Fitting a minibinder to a BadM/Rrf2 family regulator

The site on this target, a BadM/Rrf2 family transcriptional regulator from Devosia, poses a mixed chemical problem. Small and branched nonpolar side chains lie among lysines, arginines and a histidine, on a surface built from helices, a strand and loops. A binder has to cover the nonpolar parts without stranding polar groups that would otherwise face water.

Target sequence: MRLTQFTDFALRLLIDLARETSGKRTTIAEASRRLDIPINHLTKIAHRLAKANLLKTSRGRLGGLALSRPAESITVGQVVRVTEPDFALVGCMAGQDCSLAPGCGLAPVLDTALMTFLRVTDKATLADIAHSPQRTGTADSLDPFGEKNPCG

Starting binder, 65 residues: PSRKEEIKERYQERIKELGLYNEEVQELIDEFFDDDDDDEDDEDEIEFLEMFLDNMIEALKEQQQ

Co-folded model of the target and the binder:
Amino acid sequence: MRLTQFTDFALRLLIDLARETSGKRTTIAEASRRLDIPINHLTKIAHRLAKANLLKTSRGRLGGLALSRPAESITVGQVVRVTEPDFALVGCMAGQDCSLAPGCGLAPVLDTALMTFLRVTDKATLADIAHSPQRTGTADSLDPFGEKNPCG
Amino acid sequence: PSRKEEIKERYQERIKELGLYNEEVQELIDEFFDDDDDDEDDEDEIEFLEMFLDNMIEALKEQQQ
């Protein structure tokens, strides 16, 4: 299971905004340079997040992007719900026909796993993850398969 | 043509005149203006869209210079 690139970049943008401590807005050019994300991608992402009231923007040289609410009030689960197209883990969760229905127990198990994923991510605020201590640049403790993946 | 289509054409021309055209920028413009909202002539929605496009153009100009 993998979040979309759109969601990944959206979370990176929001984390970058949450790290801004001066109250100064971040331009798309500044965000693009810091995150290594193309300006056109960030423009699309910022537009989606602004429509969902997760960030706000203004025009001009002194304008830019800022969180619309405190970082403590925005959770990863809220962002994922805005940026992911759906949570259909298998075809029958998207309403496709399944030859094993009725009586198949797979979809209820996957629904429970999804609910658990959202419960965990609903407890993680942007404030929490923007300043996560100690385990820098790695997800070793979060790798369910026991393999170490290089950062980046 | 609708007001949204007129604005799309003006931004496409502005991007070409500024030398900022590429396929990825064009795809974004198409997606912004091809989103089938029912409020094609809603002035608040148009101003919202223009704000993001203006900011994108400013950022692209800064990157090029």

All structures here are predictions, and every verdict on binding comes from scoring them, not from experiment.

The binder's second helix starts out against target N40, T43, K44 and H47. Its third helix runs from target K51 and the T57–R59 segment across to I28, A29 and I39. Each round is compared with the parent, the best design so far. Swapped residues always belong to the binder, and the residues they touch belong to the target.

Round 1. The swaps are F52→I and L60→Y, both in the third helix. F52 rests on A46, H47, A50 and T57, and L60 on I39. The pair ranks better and becomes the parent. I52 keeps those partners except A50, while Y60 holds I39 and adds a hydrogen bond to the N40 backbone. Binder E50 also gains a salt bridge to target R59. Tyrosine may help by combining a packing surface with a polar tip, but neither swap is tested alone.

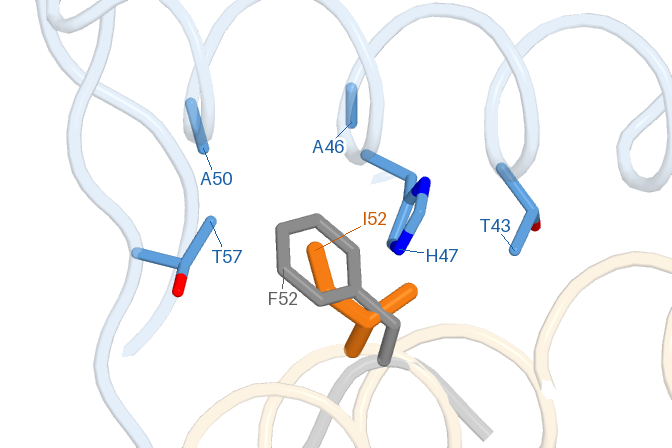
F52→I beside target T43, A46, H47, A50 and T57, with the old side chain gray, the new one orange and target residues blue. Each close-up shows one of several predicted models, with close polar atoms joined by dashes; only those that persist from model to model count as bonds in the text.

Round 2. Next come F48→M and D54→L. F48 lies against H47, A50 and K51, and D54 forms a salt bridge with R59. The change is predicted to be neutral, so the parent stays. M48 covers the same three residues, suggesting that a flexible nonpolar chain can stand in for the ring. L54 finds no lasting partner and binder E50 loses its bridge to target R59, but binder E47 forms one, perhaps compensating.

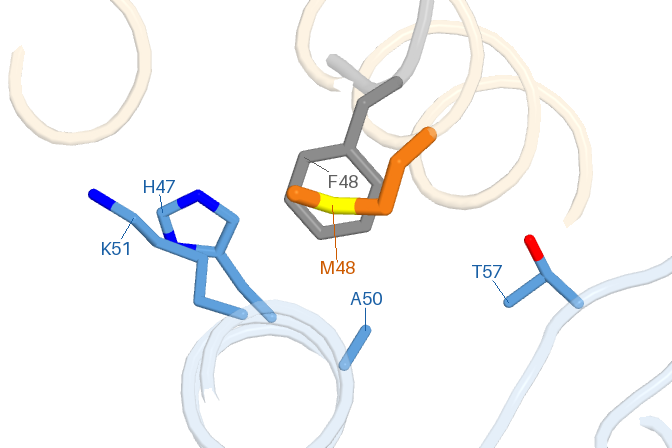
F48→M with target H47, A50, K51 and T57.

Round 3. E31→D shortens the acid paired with K44, and Y60→I replaces the ring that touches I39 and the N40 backbone. Predicted affinity is much lower. D31 hydrogen-bonds to N40 and, through backbone, to K44, but its salt bridge is gone. I60 only grazes I39. Both residues plausibly lack the reach of their predecessors, and either could account for the loss.

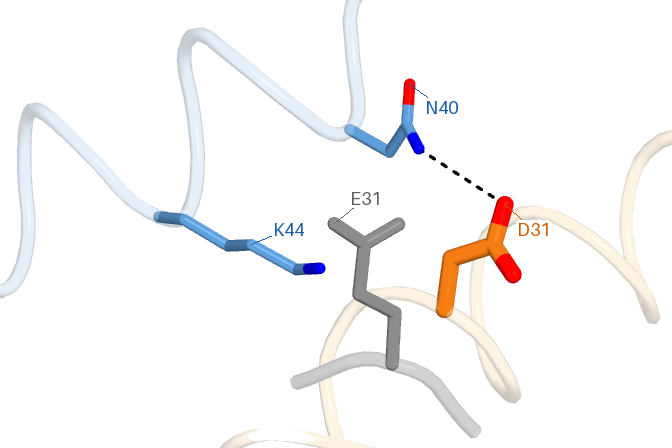
E31→D near target N40 and K44, with the old binder laid onto the new pose.

Round 4. N55→Q lengthens a third-helix amide that touches I28 and hydrogen-bonds to the S58 backbone. The ranking is essentially unchanged, and the parent is retained. Q55 still touches I28 and now bonds to that residue's backbone instead, while binder D54 loses its bridge to target R59. Trading one backbone bond for another appears to bring no net gain here.

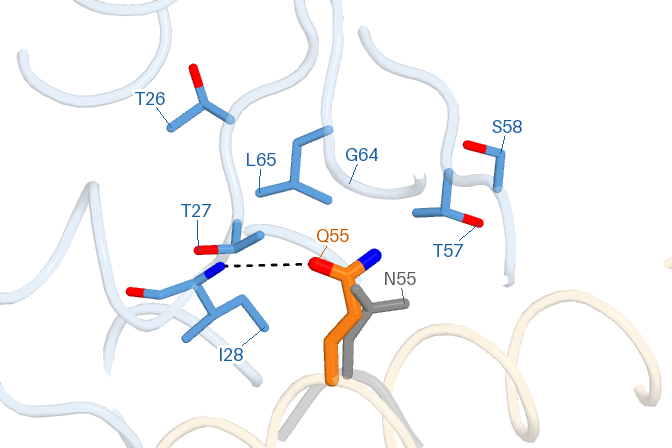
N55→Q among target T27, I28, T57, S58 and G64.

Round 5. F32→E is combined with E62→A. F32, in the second helix, spans T43, K44 and H47; E62 touches A29 and pairs with R33. The variant is far inferior by the score. E32 touches K44 and hydrogen-bonds to H47 but leaves T43, and A62 scarcely reaches A29. An acid beside basic residues may not repay the loss of a broad nonpolar face, though the missing R33 bridge could matter as well.

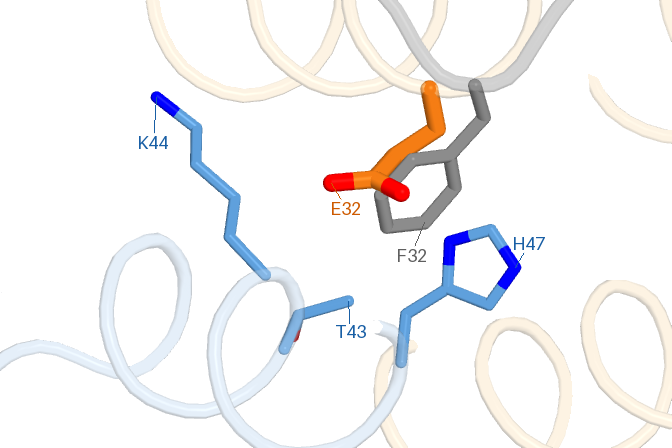
F32→E against target T43, K44 and H47.

Round 6. The same positions take F32→Y and E62→D, altering the ring on T43, K44 and H47 and the acid at A29 and R33. These swaps are expected to reduce affinity sharply. The complex has no reliable predicted arrangement, so new contacts cannot be assigned. An added hydroxyl may be hard to accommodate, or a shorter acid may miss R33; even conservative changes can be costly together.

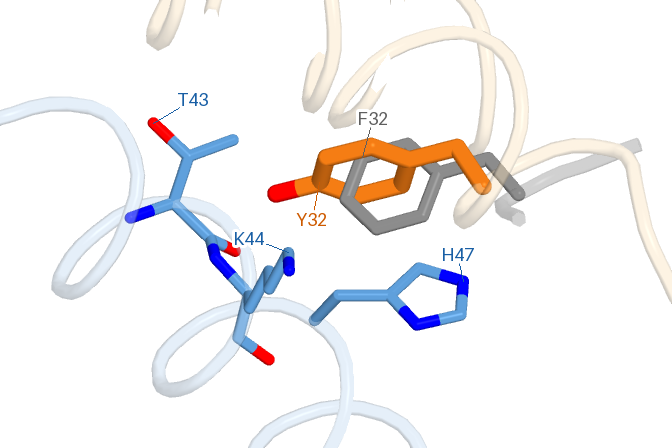
F32→Y by target T43, K44 and H47, with the variant laid onto the earlier design's pose.

Round 7. E31→D now accompanies N55→Y. In the parent, E31 pairs with K44, and N55 meets I28 and the S58 backbone. This combination ranks worse. Yet D31 keeps the salt bridge this time, and Y55 keeps the backbone bond while spreading over I28, T57, G64 and L65. Binder F48 does lose target K51, but the contacts offer no clear explanation. More contact need not mean a better fit.

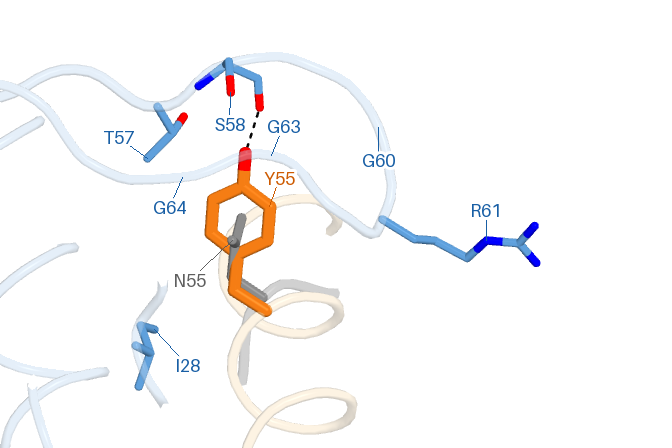
N55→Y among target I28, T57, S58, G63 and G64.

Round 8. F32→N and Y60→M replace two aromatic residues, one on T43, K44 and H47, the other on I39 and the N40 backbone. The pair is predicted to be strongly deleterious. The binder cannot be placed with confidence. Asparagine offers little nonpolar surface and methionine lacks the hydroxyl, so both ends of the interface may be weakened at once.

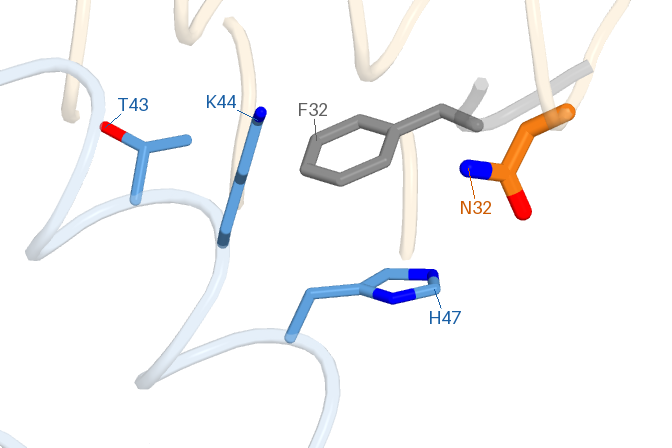
F32→N by target T43, K44 and H47, with the variant laid onto the earlier design's pose.

Round 9. The swaps are E24→K, where the acid just brushes N40, and M51→H, where the methionine leans on R59. Predicted affinity is lower. The binder adopts a different pose, in which H51 hydrogen-bonds to T57 and K24 has no consistent partner. Lysine may be unwelcome near this basic surface, or a polar ring may suit position 51 poorly, but the rearrangement obscures the cause.

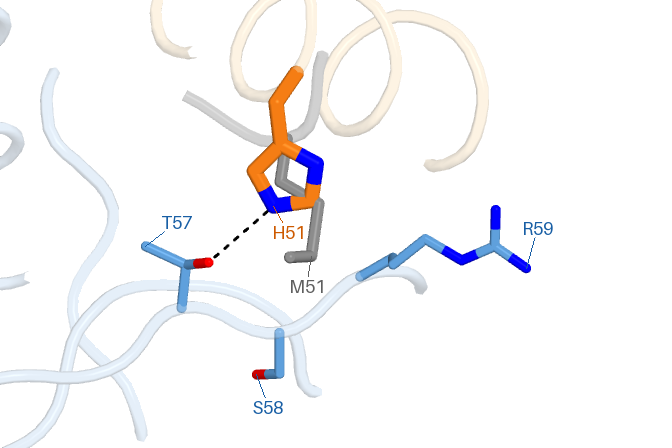
M51→H beside target T57, S58 and R59.

Round 10. L28→V and M51→V put a small branched residue in each contacting helix. L28 touches N40, T43 and K44, and M51 touches R59. The result is superior by the score and becomes the parent. V28 keeps N40 and K44, while V51 lies along T57, S58 and R59. Binder E27 gains a salt bridge to target K44, and binder E24 and E31 settle against N40 and K44 respectively. Shorter side chains may let the helices seat more closely, though the credit belongs to the pair.

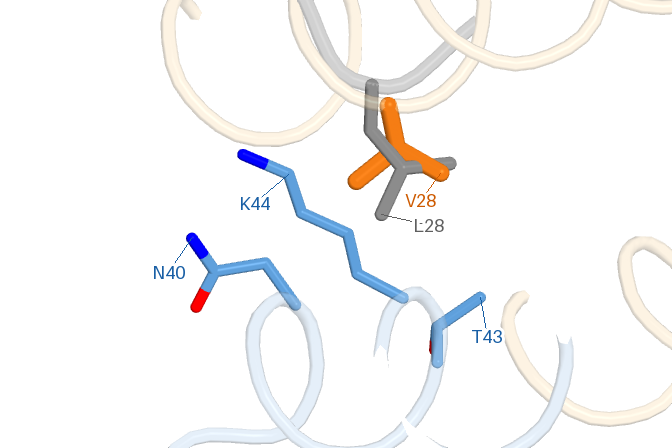
L28→V with target N40, T43 and K44.

Round 11. E47→V removes an acid that only skims R59, and V51→L enlarges the residue on T57, S58 and R59. The variant is inferior by the score. V47 remains marginal, and L51 keeps S58 and R59 but loses T57. Valine's compact shape may fit this segment better, although the lost charge near R59 could also contribute.

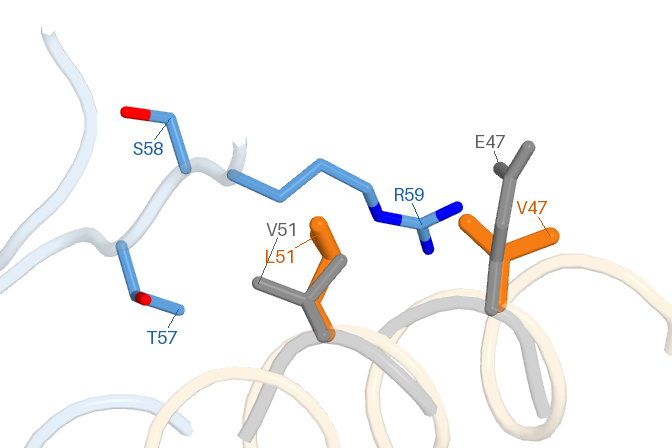
V51→L and E47→V beside target T57, S58 and R59.

Round 12. D35→A changes a loop residue paired with K51, and L49→I reshapes a third-helix residue touching H47. Predicted affinity is about the same, and the parent stands. A35 makes no persistent contact, and I49 hardly meets H47. Both original contacts appear dispensable, perhaps because an exposed salt bridge gains little over contact with water and other binder residues already cover H47.

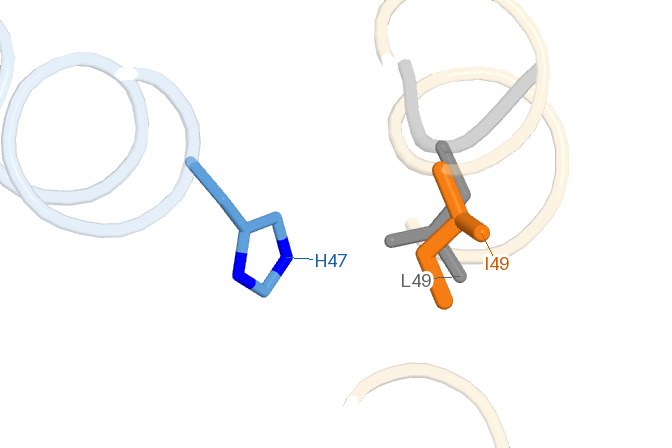
L49→I next to target H47.

Round 13. E47→F and N55→D alter the acid at the fringe of R59 and the amide on I28. The pair ranks level with the parent, which is kept. F47 lies against R59, and D55 touches T27 and I28 and bonds to the I28 backbone. The cost of partly burying an acid might offset the added packing, but the contacts do not settle this.

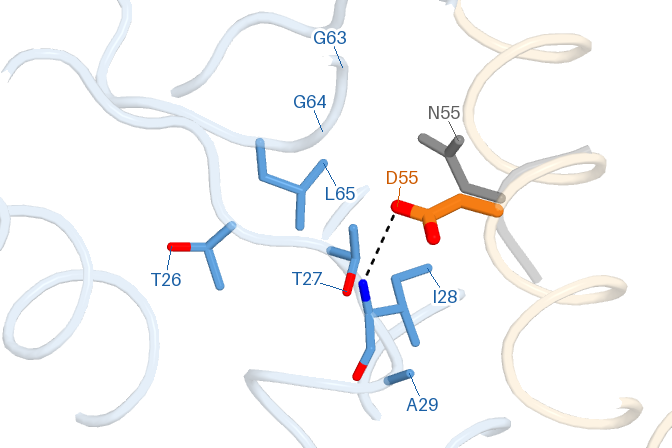
N55→D among target T27, I28, A29 and G64.

Round 14. M56→H, made alone, replaces a third-helix residue resting on T43. It ranks far worse. The pose shifts, leaving H56 in faint contact with A29. Binder E24 and V28 lose target N40, binder E27 loses its bridge to target K44, and binder K4 comes near that same positive charge. Methionine's flexible nonpolar chain probably supports the seating of both helices in a way that a rigid polar ring cannot.

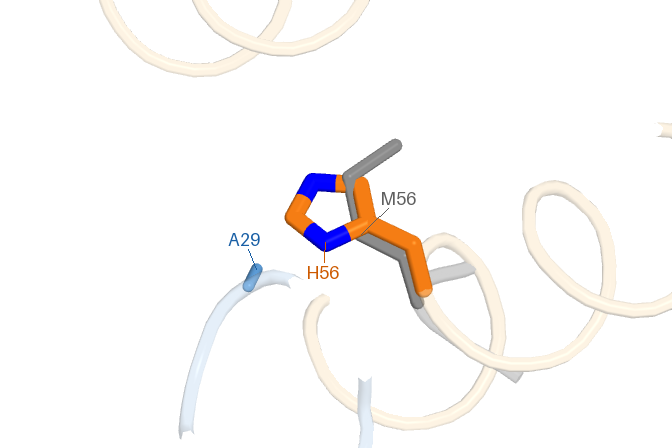
M56→H near target A29, with the old binder laid onto the new pose.

Round 15. E24→V and Y60→R change two neighbors of N40: E24 lies against it, while Y60 bonds to its backbone and covers I39. A large drop in affinity is predicted. No trustworthy pose emerges. Removing an acid and adding arginine makes the binder less complementary to a basic site, and losing the ring may also matter; these effects cannot be separated.

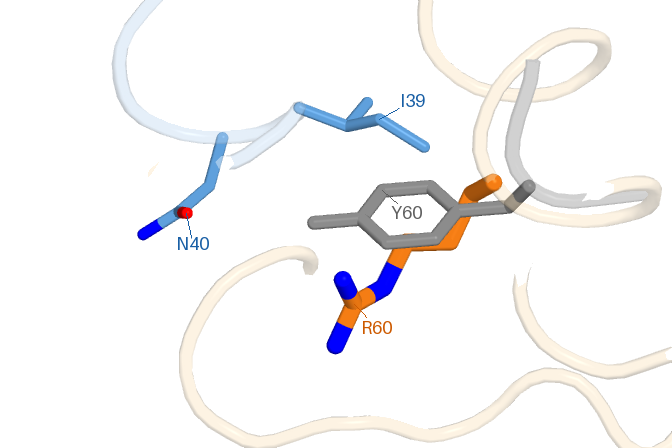
Y60→R by target I39 and N40, with the variant laid onto the earlier design's pose.

Round 16. E31→Q neutralizes a partner of K44, and A59→W enlarges the residue nestled among I28, A29 and I39. Together they are predicted to be highly deleterious. The binder shifts, W59 has no stable contact, Q31 merely brushes N40, and binder E27 also loses its bridge to target K44. Tryptophan is probably too large for alanine's niche, though the lost charge may share the blame.

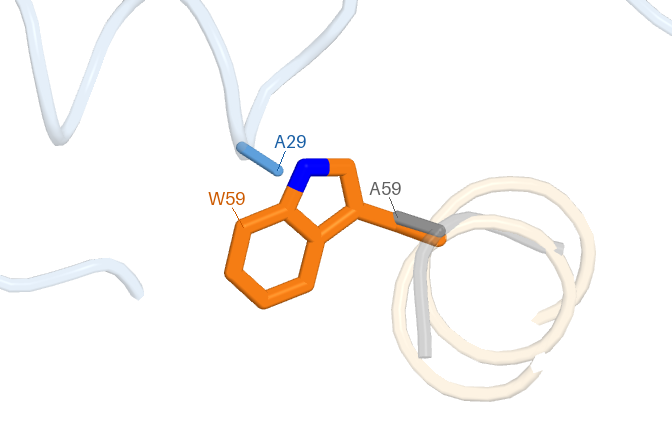
A59→W near target A29, with the old binder laid onto the new pose.

Round 17. N55→Q is tried on the parent carrying V28 and V51, where N55 touches I28 but no longer bonds to S58. The swap is expected to enhance affinity and is kept. Q55 touches T27 and I28 and bonds to the I28 backbone, although binder D35 loses its bridge to target K51. Unlike in round 4, a hydrogen bond is added rather than exchanged, which may explain the difference. D55 made similar contacts without a gain, so the neutral amide may matter too, though that round included another swap.

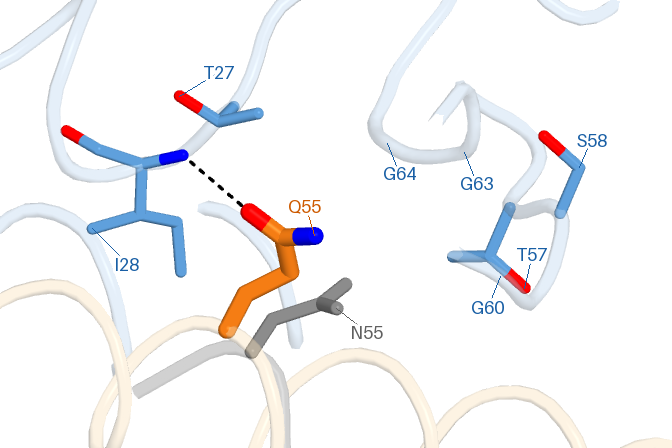
N55→Q among target T27, I28, T57, S58 and G64.

The best design overall is this round 17 variant, which carries L28→V, M51→V, F52→I, N55→Q and L60→Y. It ranks far better than the start, and its interface is predicted with confidence.

Final sequence: PSRKEEIKERYQERIKELGLYNEEVQEVIDEFFDDDDDDEDDEDEIEFLEVILDQMIEAYKEQQQ

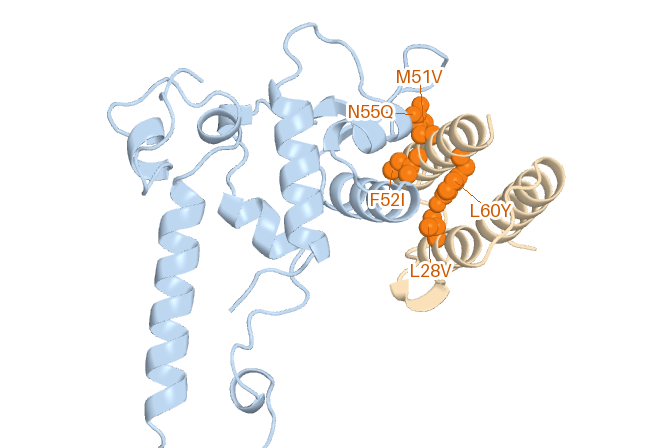
The final complex, with the target pale blue, the binder pale orange and side chains that differ from the start shown as orange spheres.

For this target, the predictions favor a closely fitted nonpolar center. Binder F32 covers target T43 and H47, I52 lies on T43, A46, H47 and T57, and M56 meets T43. Binder position 48 accepts phenylalanine or methionine against target H47, A50 and K51. Small side chains are favored at binder V28, V51 and A59, facing target N40–K44, T57–R59 and the I28, A29 and I39 niche respectively.

Around that center, the predictions favor hydrogen bonds to the target backbone, from binder Q55 to I28 and from Y60 to N40. Acids complete the rim: binder E27 and E31 pair with target K44, E45 with K51, E50 with R59 and E62 with R33. The bridges from binder D35 and D54 appear expendable.

The clearest change to avoid is histidine at binder position 56. Paired swaps also argue, less directly, against replacing F32 or Y60, shortening or neutralizing E31 or E62, enlarging V51 or A59, and adding positive charge opposite this basic surface.